User: The target is LYR motif-containing protein 2, from Agaricomycetidae.

Target sequence: MPVFGLKYFILQQRVIHLYRHAIRASKYIPDPQARSETIAWFRGEIERNKWLTDAAVIEEKITMARREIRQILPTSQAL

Starting nanobody: EVQLVESGGGLVQAGGSLRLSCAASGFTVSKAFMDWYRQAPGKQRVVVASINHRGITLYSNSVKGRFTISRDNAKNTVYLQMNSLKPEDTAVYYCAAYVRMRGDDFKAYWGQGTQVTVSS

Expert: All structures and outcomes here are computed rather than measured, with each effect judged by comparing predicted interfaces.

User: Numbering each chain sequentially, what do the binder changes S50->T, N52->F and F106->V do?

Expert: This candidate scores below the start. Originally, S50 and N52 hydrogen-bond to target R48 and E68 respectively, while F106 lies against target A40, W41 and G44. Phenylalanine cannot keep N52's bond and valine covers less surface, but the variant has no reliable placement to confirm either explanation.

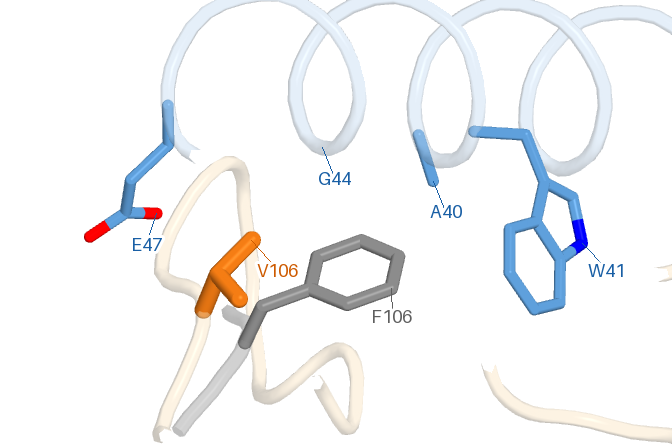
F106->V overlaid on the earlier pose, with the old side chain gray, the new orange, and target A40, W41, G44 and E47 blue. Here and below, any dashes link polar atoms that lie close in one sampled model; the text goes by what most predictions agree on, which may be fewer bonds.

User: What about I56->Q, L58->S and F106->P?

Expert: Together they are predicted to impair binding. I56 only grazes target M64 and E68, whereas L58 rests on target V57, E60 and K61. The new contacts are uncertain, though giving up three hydrophobic side chains plausibly costs packing.

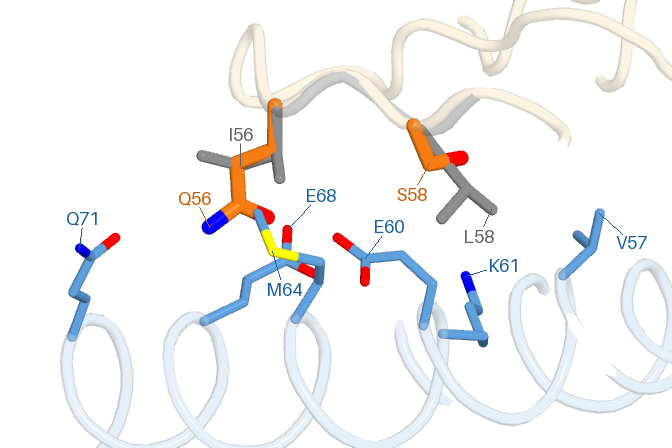
L58->S and I56->Q overlaid on the earlier pose, near target V57, E60, K61, M64 and E68.

User: And H53->T, L58->V and R100->K?

Expert: These also score below the start. H53 and R100 originally touch target W41, and R100 forms a salt bridge with target E37. The shorter replacements may not reach their partners, although their placement is unresolved.

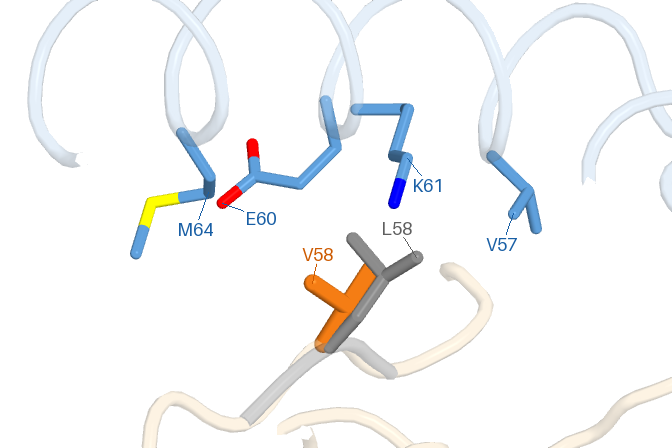
L58->V overlaid on the earlier pose, near target V57, E60, K61 and M64.

User: How does H53->Y fare alone?

Expert: It is predicted to impair binding. Histidine sits against target W41, while the tyrosine variant docks unconvincingly. The larger ring may fit that spot less well.

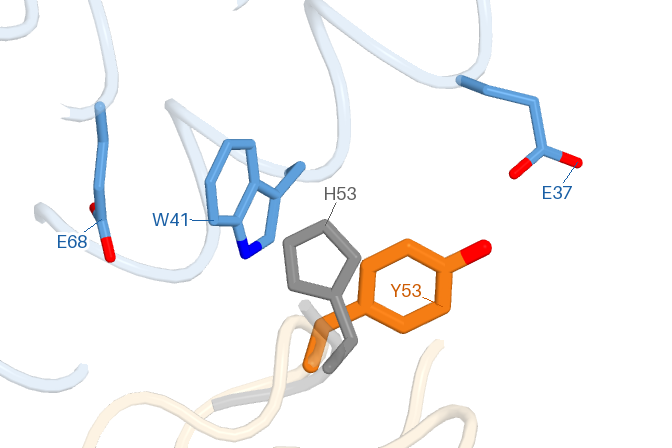
H53->Y beside target E37, W41 and E68.

User: And R100->I alone?

Expert: It scores below the start. Isoleucine cannot replace arginine's salt bridge to target E37, which may explain why no dependable binding arrangement emerges.

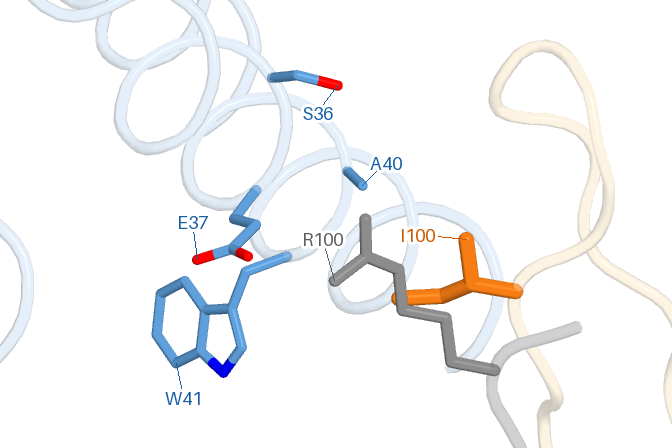
R100->I beside target S36, E37, A40 and W41.

User: What happens with K31->Y, A32->W and N52->Y?

Expert: Predicted binding is impaired, so the start remains the current lead. K31 and A32 lightly brush target W41, and N52 bonds to target E68. Three bulky rings might crowd this face, but their contacts cannot be assigned.

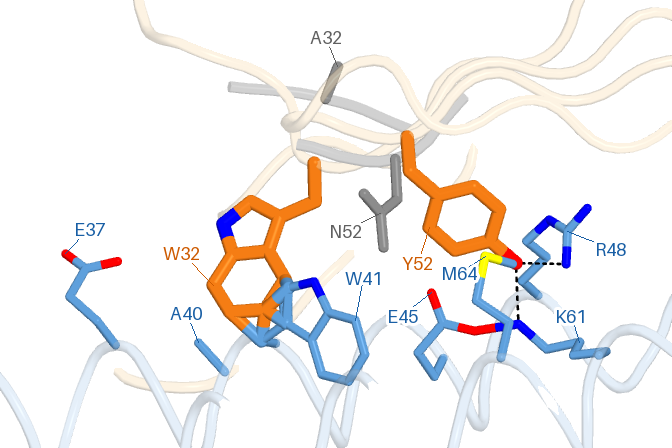
N52->Y and A32->W near target E37, W41, E45 and R48.

User: What does K31->R do?

Expert: It scores above the start and becomes the current lead. Where lysine skimmed target W41, this CDR1 arginine packs against the ring and forms a salt bridge with target E37. Its longer reach and flat, charged tip probably suit that pair. Binder Q44 also gains contact with target M1 and P2.

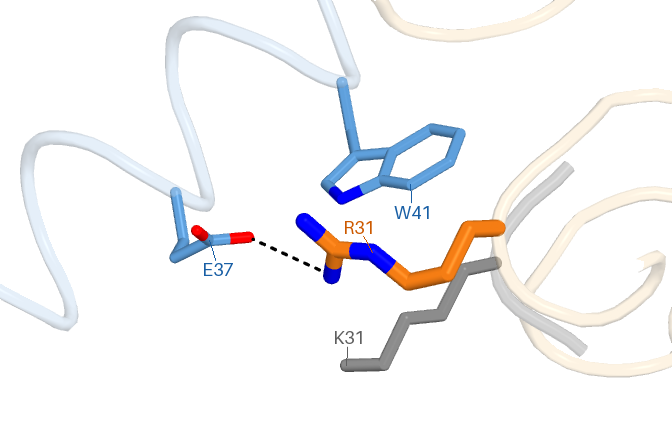
K31->R beside target E37 and W41.

User: How about R54->L and I56->L?

Expert: The pair is predicted to improve binding and joins R31 in the current lead. L54 keeps arginine's packing against target E68 and I72 without its salt bridge to E68. L56 settles onto target M64 and E68, which isoleucine hardly reached. Better nonpolar fit in CDR2 may outweigh the losses, which include binder N52's bond to target E68 and binder Q44's contacts.

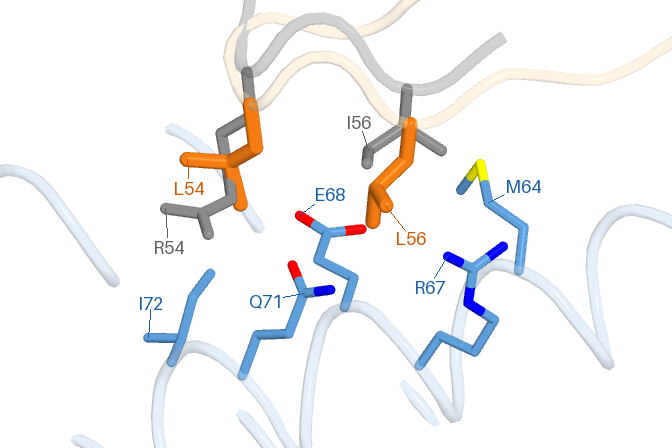
R54->L and I56->L beside target M64, R67, E68, Q71 and I72.

User: What if H53->Y and R100->I come together?

Expert: That candidate scores far below the current lead. Both original residues touch target W41, and R100 also pairs with target E37. With no trustworthy placement for the variant, the blame cannot be divided.

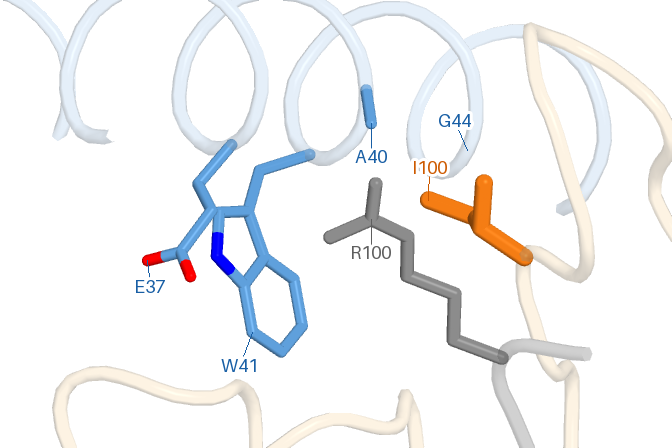
R100->I beside target E37, A40, W41 and G44.

User: And R31->K, H53->T and L56->I?

Expert: These are predicted to impair binding severely. They undo R31, which engages target E37 and W41, and L56, which covers target M64 and E68, while removing histidine from beside target W41. The new geometry is unclear, but both patches may weaken at once.

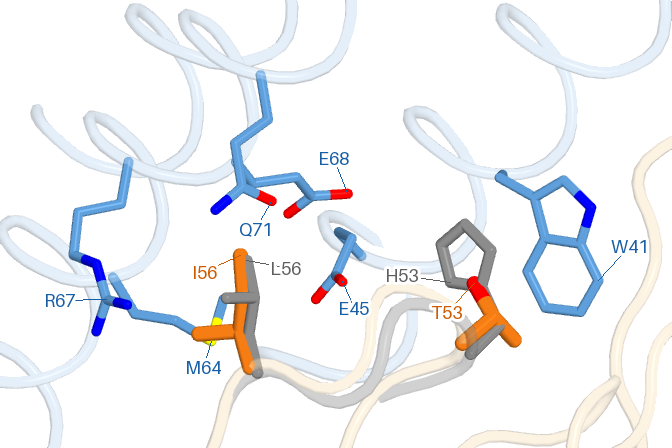
L56->I and H53->T overlaid on the earlier pose, near target W41, M64 and E68.

User: What about H53->Y with D104->G?

Expert: It scores below the current lead. Y53 keeps contact with target W41 and adds packing and a hydrogen bond to target E68. However, G104 trades aspartate's salt bridge with target R43 for a faint touch on target A40, and binder R100 leaves target W41. The new bond apparently does not compensate.

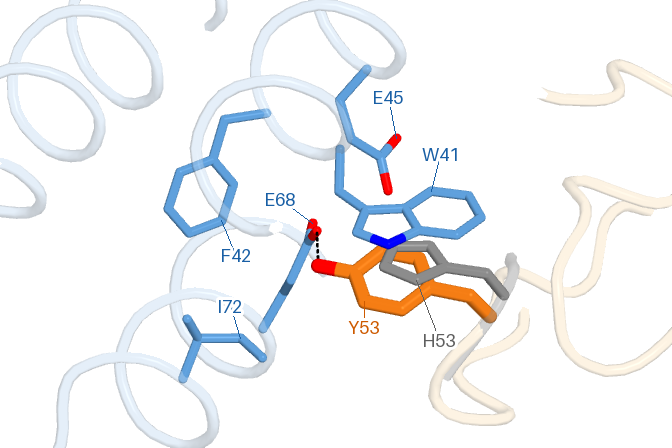
H53->Y beside target W41, F42, E45, E68 and I72.

User: And H53->Y, D104->G and D105->G?

Expert: This falls far below the current lead, and its contacts are unresolved. Only D105->G separates it from the previous candidate, yet D105 has no consistent target partner, so contacts do not explain the drop. Adjacent glycines may make CDR3 too flexible.

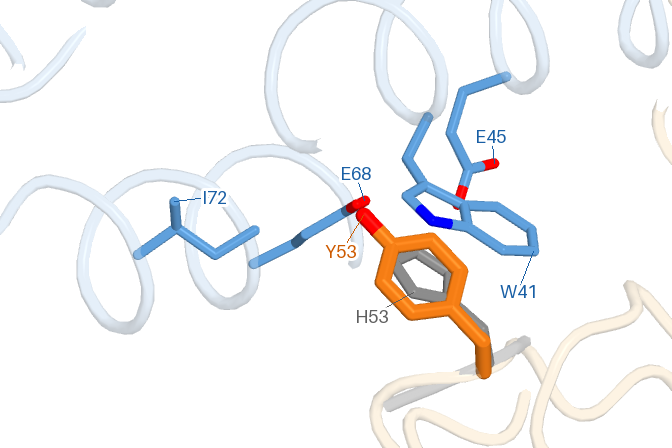
H53->Y overlaid on the earlier pose, near target W41, E45, E68 and I72.

User: What do S30->T, R100->I and D104->G give?

Expert: They are predicted to improve binding, and all three enter the current lead. T30 just reaches target W41, where serine had no steady contact. I100 stays against that ring, and G104 grazes target A40. The salt bridges from positions 100 and 104 to target E37 and R43 disappear, as do contacts from binder V47 and W110 to target V57 and W51.

These contacts do not explain the gain. R31 may make R100 dispensable by pairing with target E37, but R31 was also present when R100->I fared poorly with H53->Y, so the credit belongs to the combination.

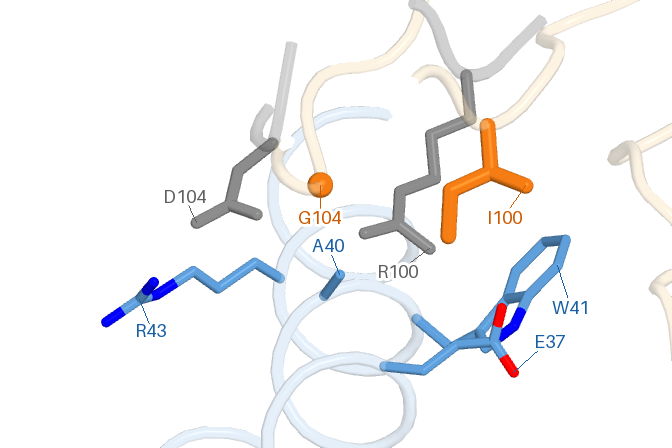
R100->I and D104->G beside target E37, A40, W41 and R43.

User: How does Y98->D fare?

Expert: It scores far below the current lead. Y98 now only brushes target R48 and W51, yet the aspartate variant cannot be placed reliably. Such light contact hardly accounts for this, so perhaps the ring supports the binder's own structure.

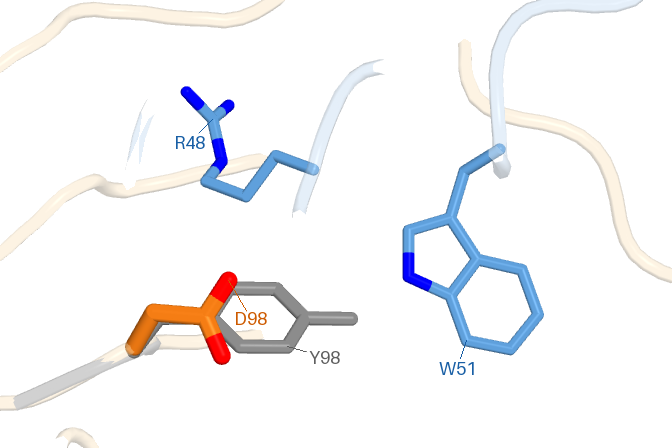
Y98->D overlaid on the earlier pose, near target R48 and W51.

User: And L56->Y with F106->I?

Expert: A large impairment of binding is predicted. Y56 keeps leucine's contacts with target M64 and E68, loses target R67 and hydrogen-bonds to target Q71. Position 106 shifts from target W41 and G44 to G44 and E47. Binder I100 and W110 gain contact with target A40 and W51. Losing aromatic packing on target W41 may be costly, though neither change is isolated.

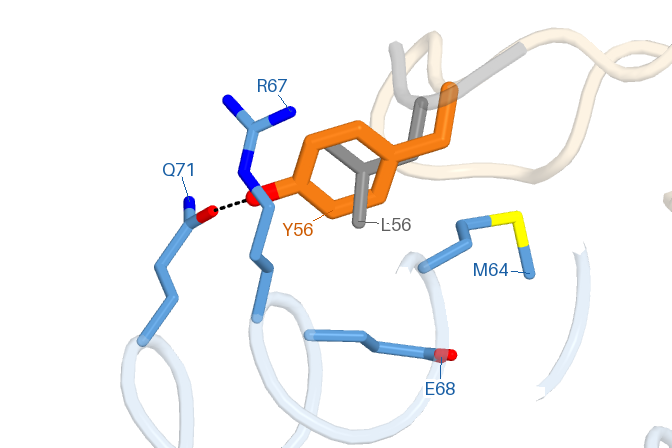
L56->Y beside target M64, R67, E68 and Q71.

User: What does A32->R do?

Expert: It scores far below the current lead. Alanine sits at the edge of target W41, and arginine yields no convincing complex. There may be too little room for a long, charged side chain.

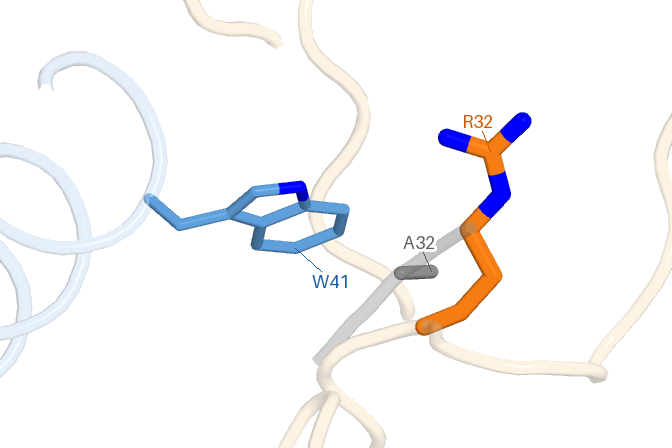
A32->R overlaid on the earlier pose, near target W41.

User: What about R31->Q and D35->G?

Expert: They are predicted to impair binding greatly. R31 and D35 form salt bridges with target E37 and R48 respectively. The variant's arrangement is uncertain, but neutral replacements can keep neither charge pair, which is a likely cause.

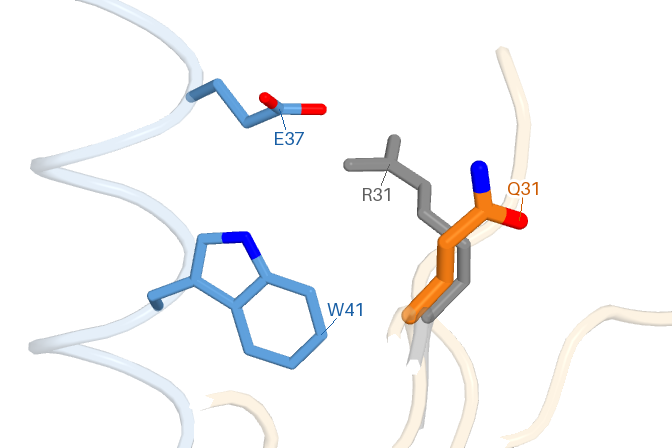
R31->Q overlaid on the earlier pose, near target E37 and W41.

User: Which design is best overall, and what does this target want?

Expert: The best carries S30->T, K31->R, R54->L, I56->L, R100->I and D104->G. It scores far above the start, with moderate confidence in its predicted interface.

Final sequence: EVQLVESGGGLVQAGGSLRLSCAASGFTVTRAFMDWYRQAPGKQRVVVASINHLGLTLYSNSVKGRFTISRDNAKNTVYLQMNSLKPEDTAVYYCAAYVIMRGGDFKAYWGQGTQVTVSS

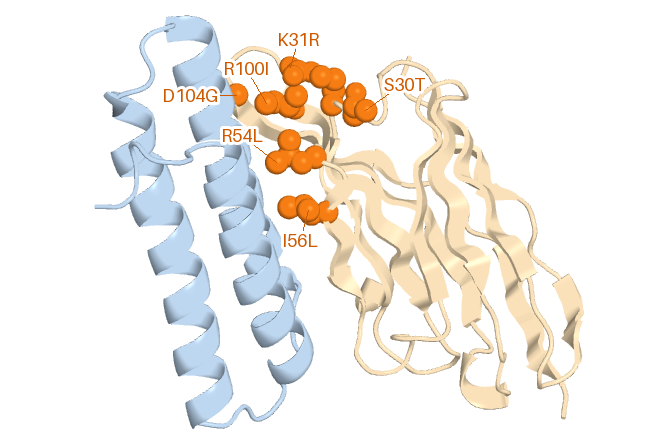
The final complex, with the target pale blue, the binder pale orange and side chains differing from the start as orange spheres.

The predictions favor surrounding target W41 with rings and nonpolar surface from binder F33, H53, I100 and F106. They also favor binder leucines at 54, 56 and 58 along the helical target stretch from V57 to I72. Complementary charges complete the fit: binder R31 with target E37, binder D35 with target R48, and binder K64 with target E60. The binder's small polar S50 and N52 hydrogen-bond to target R48 and E45.

They disfavor bulk at binder position 32, tyrosine at 53, aspartate at 98 and paired glycines at 104 and 105. Replacing L58 or F106 looks risky, though that evidence comes only from combined changes, and I100 is favored only in the company of T30, R31 and G104.